The target was a NifU family protein from Saprospirales.

Target sequence: MSTAEKNDLLQKIDTALNDVRPHLKVDGGNVEVVDITDDNIVKIKWVGTCVNCNMSEMTMRAGIEQTLRNKIPEIQSVEAINGLTIQNHP

Starting antibody Fv, numbered sequentially along each chain: VH: EVQLQESGPGLVKPSQSLSLTCTVTGYSITSDSFWNWLRQLPGNKLEWMGYISYNGSTKYNPSLKRRISITRDTSKNQFFLQLNSVTTEDTATYYCARVDLSLFGAMGYWGQGTSVTVSS VL: DIQMTQTTSSLSASLGDRVTISCRASQDIYKFLNWYQQKPDGTVKLLIYYASNLQSGVPSRFSGSGSGTDYSLTISNLDQDDIATYFCQQSLRNPLTFGGGTKLEIK

Backbone model:
Amino acid sequence: MSTAEKNDLLQKIDTALNDVRPHLKVDGGNVEVVDITDDNIVKIKWVGTCVNCNMSEMTMRAGIEQTLRNKIPEIQSVEAINGLTIQNHP
Amino acid sequence: EVQLQESGPGLVKPSQSLSLTCTVTGYSITSDSFWNWLRQLPGNKLEWMGYISYNGSTKYNPSLKRRISITRDTSKNQFFLQLNSVTTEDTATYYCARVDLSLFGAMGYWGQGTSVTVSS
Amino acid sequence: DIQMTQTTSSLSASLGDRVTISCRASQDIYKFLNWYQQKPDGTVKLLIYYASNLQSGVPSRFSGSGSGTDYSLTISNLDQDDIATYFCQQSLRNPLTFGGGTKLEIK
């Protein structure tokens, strides 16, 4: 896809992520979109400082993927490049 | 469709290790999803034990962290539970389950369960 | 840990009845609440995910509702096939935790 199409899609993805950010912010966390591949795989990064890091990454990733695919049906899947809590996640 | 089936010994002696296998058919354990172990203790007490993810990362219930290990063999499409130093309090029905990412982290597919007794 | 409480451990009802099973979380779980059915033979099926979404293949007479700490499962037009134990489960925080179950019997 073109650079302009990719940038538009990344912005649309970032806006869609606002539906899930309130859940992450309960513990001081957040999420950023990093990239989307030519195969429509969204790459995300968990960000923020989590003092009590017991949020279920399994659940949050599932919620993000479902939210994004509902709003942007061409998205194939979502992958995280890091753990939900970098310091405390095994 | 997707099926999960637990297998392993039904009887384990105290202080030994419990080892169970979950065999998955109809879906690759490396595609996506989180592959969970649970157990049901006496009194309807369901306990989440932990998972191994599609990319091999693990997460364990802190109550079991020093005793539990979850591993996989991707060539056989299987994942495994090992619970060390068992006592009679580990007597339970053990389940494996798949979290379907389209279900907001819910466990959409369960094995049939396997009974394990810890006894001398 | 988030404690999940089902105060009713056993419930008896008649065919055709409407029953409601309650579940309370020890803290806000933001609708990350699932309902499972365990048949007498031990088999477990997902009924409801994310508080109110019906799993594929589950009859529409099952419904879920709630928010915050208080959630419920409603079974309308009770059928013989509904004899089971019903568990709620929160998926927001590790460790994932279950309620104690509500056993449904048909009288």

All structures and binding outcomes were computed predictions, and none had experimental support.

The first design combined VH Y51S and VL F32H. VH Y51 had packed against target M58, and VL F32 against target H23, T59 and M60. The pair was predicted to be highly detrimental to binding, and the starting Fv remained the baseline. No reliable complex was obtained. Both substitutions reduced nonpolar surface beside a target methionine, a possible cause, although their effects could not be separated.

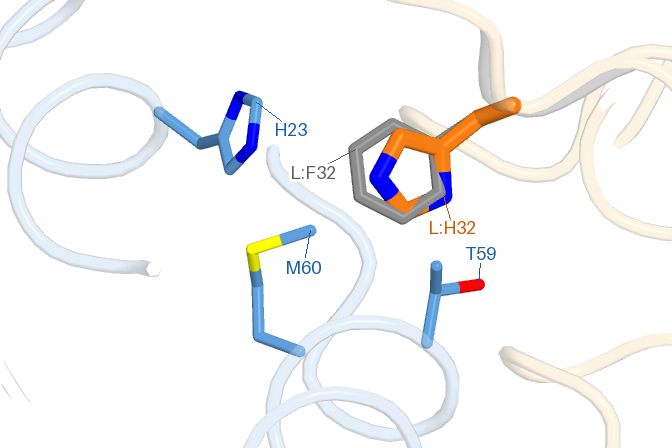
VL F32H overlaid on the baseline pose near target H23, T59 and M60, with the old side chain gray, the new one orange and target residues blue. Here and below, any dashes link polar atoms that lie close in one sampled model; only those that persist from model to model count as bonds in the text.

In VH S102Q/VL S91L, the VH serine had only grazed target Q66, while the VL serine had formed a backbone hydrogen bond with target T59. In the prediction, this design looked like a large step backward, and it was discarded. Its placement on the target was uncertain. Leucine could in principle have kept a backbone bond, so crowding near target T59 was one possible explanation.

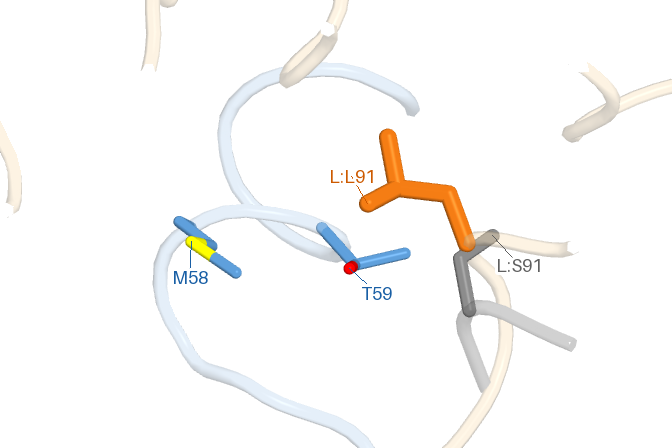
VL S91L beside target M58 and T59.

VH S102R/G105S changed two residues with marginal contacts, S102 to target Q66 and G105 to target T59 and A62. The pair was predicted to help binding and became the baseline. VH S105 packed against target M58 and T59 and hydrogen-bonded to T59, and VH L101 gained packing on target M58. VH R102 only brushed target Q66 and R69. The contacts pointed to the small hydroxyl side chain at VH 105, but neither substitution was tested alone.

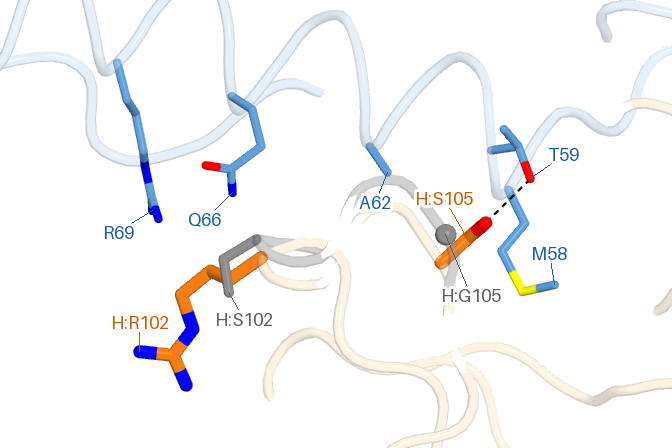
VH G105S and S102R with target M58, T59, A62, Q66 and R69.

The next design was VH V99I/VL Y30F. VH V99 had rested on target M58 and VL Y30 on target V26. Relative to the baseline, the pair seemed to leave predicted complex formation unaffected, and it was not retained. VH I99 still packed on target M58, VL F30 reached both target H23 and V26, and VH R102 gained a backbone hydrogen bond with target Q66. These conservative substitutions apparently preserved the fit, and the added contacts brought no clear benefit.

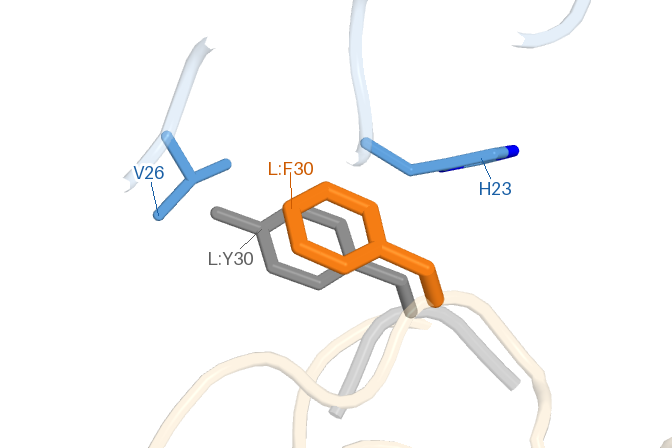
VL Y30F beside target H23 and V26.

VH R102S/S105I replaced the arginine at the edge of target Q66 and R69 and the serine that lay against target M58 and bonded to T59. With these substitutions, the Fv was expected to bind far more loosely, so the baseline stood. No dependable pose emerged. Because serine at VH 102 had been accommodated in the starting Fv, isoleucine was the likelier cause: it lacked the hydroxyl and added branched bulk at a close contact.

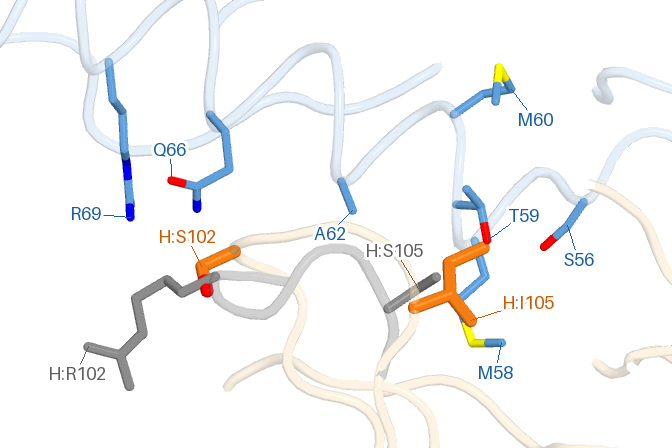
VH S105I and R102S overlaid on the baseline pose near target M58, T59, Q66 and R69.

VH L101A/VL L92V shortened two leucines. VH L101 had packed on target M58 and A62, while VL L92 had packed on target M55 and shared a backbone hydrogen bond with target S56. Overall, the variant was predicted to bind more weakly and was set aside. VH A101 touched only target A62, and VL V92 kept only the backbone bond. A new salt bridge between VH D32 and target R61 apparently did not offset the lost packing on two methionines.

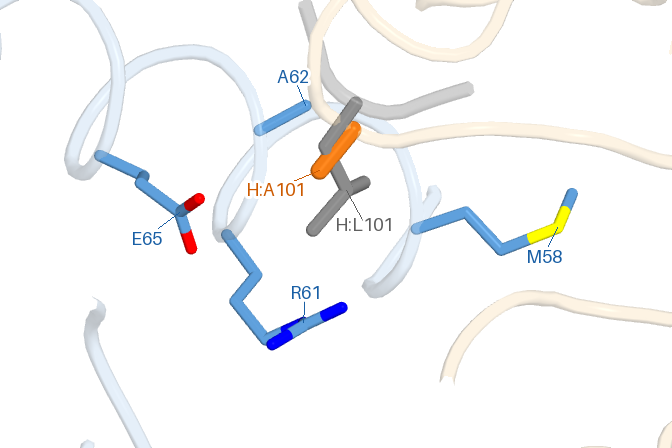
VH L101A with target M58, R61, A62 and E65.

VL L92M/N94T altered CDR-L3, where L92 had contacted target M55 and S56, and N94 had bonded to the backbone of target N54 and packed on S56. Modelling indicated that the pair was strongly detrimental to binding, and it was dropped. The complex could not be placed with confidence. A more flexible methionine or a β-branched threonine may have disturbed the backbone pairing between the two loops.

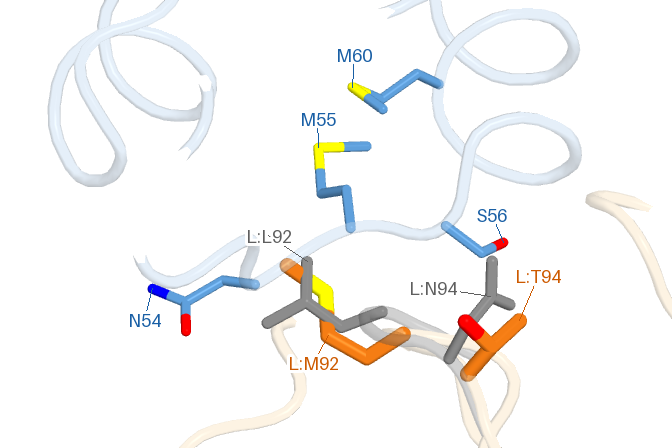
VL L92M and N94T with target N54, M55, S56 and M60.

VH F104N/VL F32N exchanged two phenylalanines for asparagine. VH F104 had covered target G63 and Q66, and VL F32 had covered target H23, T59 and M60. The computed effect on binding looked negligible, and the baseline was kept. VH N104 only skimmed target A62, G63 and Q66, VL N32 only skimmed target T59, and VL N94 lost its packing on target S56. The contacts did not explain this tolerance, which suggested that neither ring was essential.

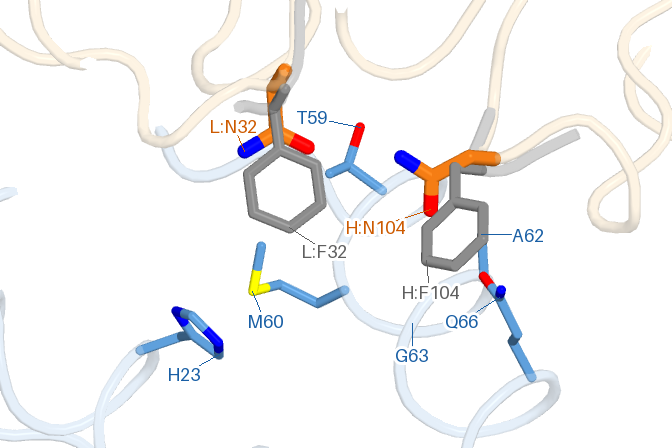
VH F104N and VL F32N with target H23, T59, M60, A62, G63 and Q66.

In VH Y51F/VL N94Y, the original tyrosine had packed on target M58, and the asparagine had engaged target N54 and S56. The pair was predicted to hurt binding and was not carried forward. VH F51 retained its packing, while VL Y94 kept the existing contacts and added a hydrogen bond to target S56. The decline had no evident source in these contacts, and the extra bond did not ensure a better design.

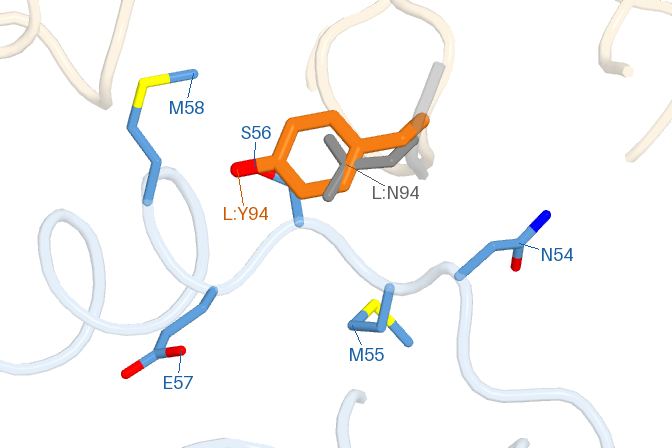
VL N94Y with target residues N54 through M58.

VH L101Q/VL F32L replaced the leucine on target M58 and A62 and the phenylalanine on target H23, T59 and M60. Compared with the baseline, the pair strongly disfavored modelled complex formation and was rejected. No credible binding mode was found. Since VL 32 had accepted asparagine in another pairing, the more plausible cause was the polar amide at VH 101, facing nonpolar target side chains.

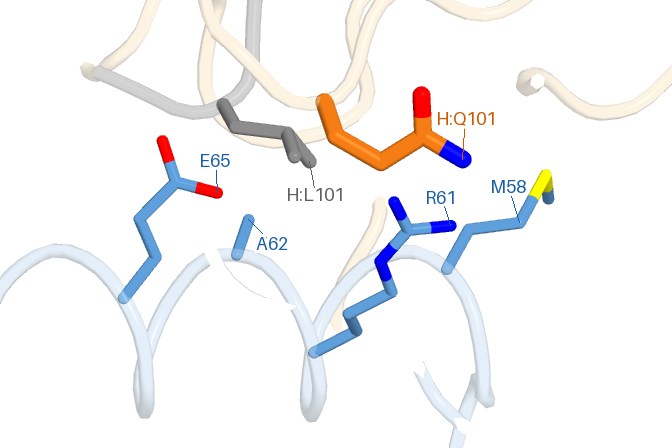
VH L101Q with target M58, R61, A62 and E65.

VH F34K/Y51T changed two aromatic residues that had both packed against target M58. Once these substitutions were made, the Fv was predicted to bind much more loosely, and the baseline was unchanged. The pose was unresolved. Removing both rings probably stripped hydrophobic cover from the methionine, and the lysine may also have been repelled by nearby target R61.

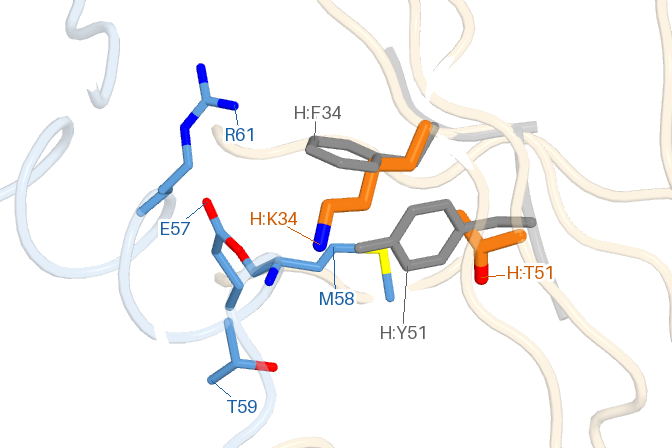
VH F34K and Y51T overlaid on the baseline pose near target E57, M58, T59 and R61.

The following design was VH S105N/VL R93N. VH S105 had contacted target M58 and T59. VL R93 had formed a salt bridge with target D27, hydrogen-bonded to target N54 and packed on N54 and M55. All told, the variant was expected to bind far more weakly and was not kept. It had no well-defined pose. Asparagine lacked the charge and reach of arginine at VL 93, and may have been too large at VH 105.

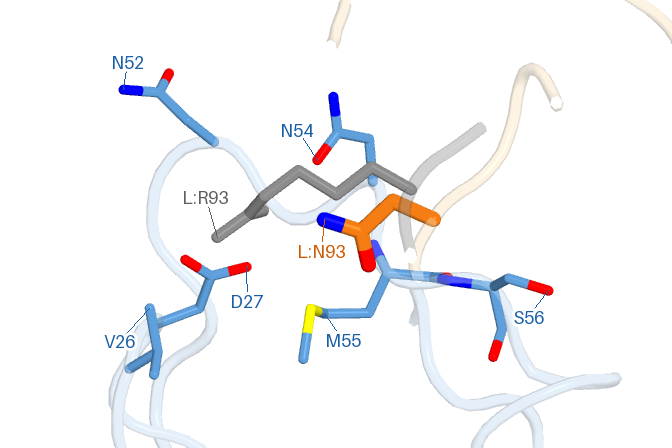
VL R93N overlaid on the baseline pose near target D27, N54, M55 and S56.

In VH N36F/VL Q55L, the asparagine had made slight contact with target M58, and the glutamine had made no consistent target contact. The pair was predicted to be beneficial for binding and became the new baseline. VH F36 packed on target M58, whereas VH Y51 no longer did, and VH R102 gained a backbone hydrogen bond with target Q66. VL L55 still had no steady contact. An aromatic ring against the methionine offered the simplest explanation, although an indirect VL contribution could not be excluded.

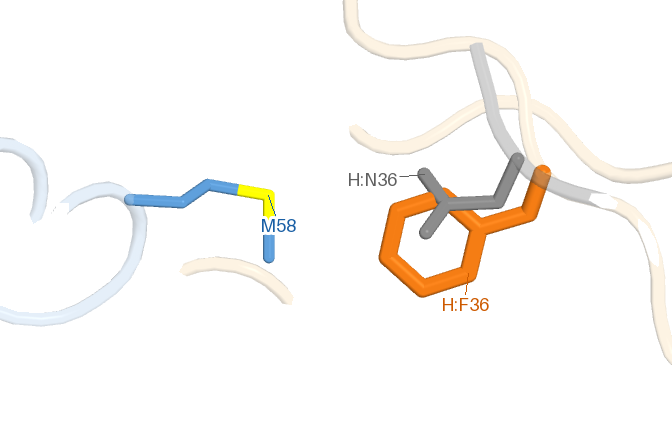
VH N36F beside target M58.

VH F34Q/VL Y30K replaced rings that lay against target M58 and H23, respectively. By the prediction, this design was a major setback, and it was discarded. No trustworthy complex was produced. As with lysine at VH 34, a polar side chain probably suited the methionine poorly, but the new charge at VL 30 could also have contributed.

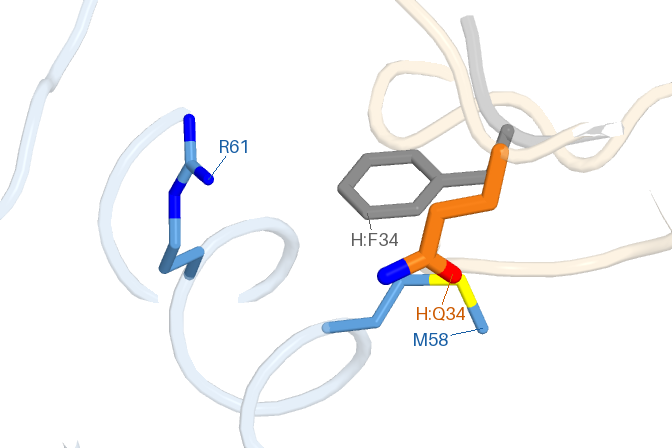
VH F34Q overlaid on the baseline pose near target M58 and R61.

VH F36Y/L101S altered the phenylalanine on target M58 and the leucine that now spanned target M58, R61 and A62. The pair appeared to hurt predicted binding severely and was not adopted. Its orientation on the target was undetermined. Both substitutions introduced hydroxyls around the methionine, and serine, like alanine and glutamine before it, offered less hydrophobic surface at VH 101.

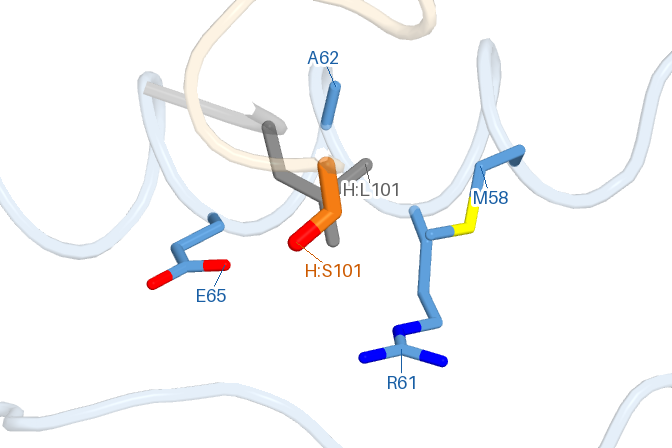
VH L101S with target M58, R61, A62 and E65.

In VH F104Y/VL Y30A, the phenylalanine had packed on target G63 and Q66, and the tyrosine on target H23. Relative to the baseline, the pair was predicted to favor complex formation, and it was carried forward. VH Y104 kept the same packing, VL A30 only grazed target H23, and VH R102 lost its bond to target Q66. These contacts did not account for the gain, but they suggested that a ring at VL 30 was dispensable.

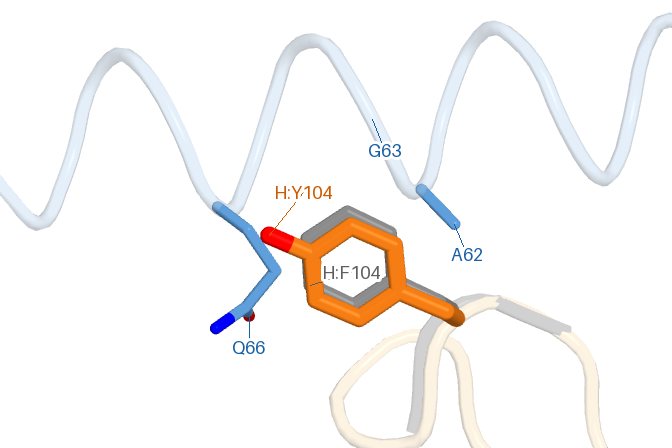
VH F104Y with target A62, G63 and Q66.

This design, carrying VH N36F/S102R/F104Y/G105S and VL Y30A/Q55L, was the best overall. It was predicted to bind far better than the starting Fv, with moderate confidence in the modelled interface.

Final sequence: VH: EVQLQESGPGLVKPSQSLSLTCTVTGYSITSDSFWFWLRQLPGNKLEWMGYISYNGSTKYNPSLKRRISITRDTSKNQFFLQLNSVTTEDTATYYCARVDLRLYSAMGYWGQGTSVTVSS VL: DIQMTQTTSSLSASLGDRVTISCRASQDIAKFLNWYQQKPDGTVKLLIYYASNLLSGVPSRFSGSGSGTDYSLTISNLDQDDIATYFCQQSLRNPLTFGGGTKLEIK

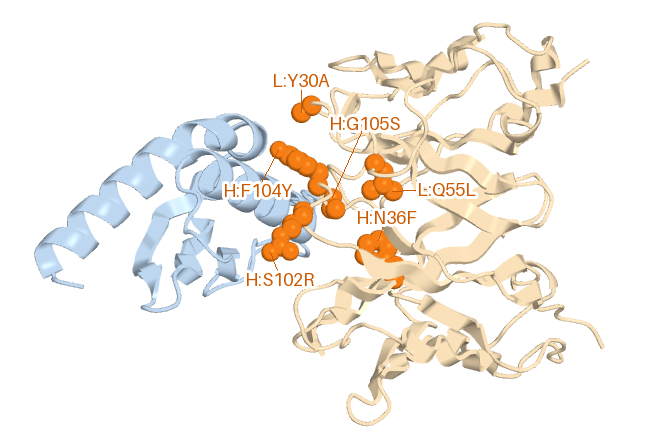
The final complex, with the target pale blue, the Fv pale orange and side chains that differ from the start shown as orange spheres.

The predictions favored a hydrophobic enclosure for target M58, built from phenylalanines at VH 34 and 36, valine or isoleucine at VH 99, and leucine at VH 101. Beside it, they favored a small serine at VH 105, hydrogen-bonded to target T59. They also favored the original CDR-L3: VL S91 bonded to target T59, VL L92 and N94 paired with the backbone of target S56 and N54, and the long, positive VL R93 reached target D27. Elsewhere there was more latitude. The best design placed tyrosine at VH 104 over target G63 and Q66 and kept VL F32, yet asparagine at both sites was tolerated, as was alanine at VL 30.

Designs were disfavored when they put polar or shortened side chains around target M58, enlarged VH S105, or altered VL 91 to 94. Every design that replaced VH Y51 also fared worse, although that residue later lost its packing on the target. Because all substitutions were made in pairs, these preferences for individual positions remained inferences.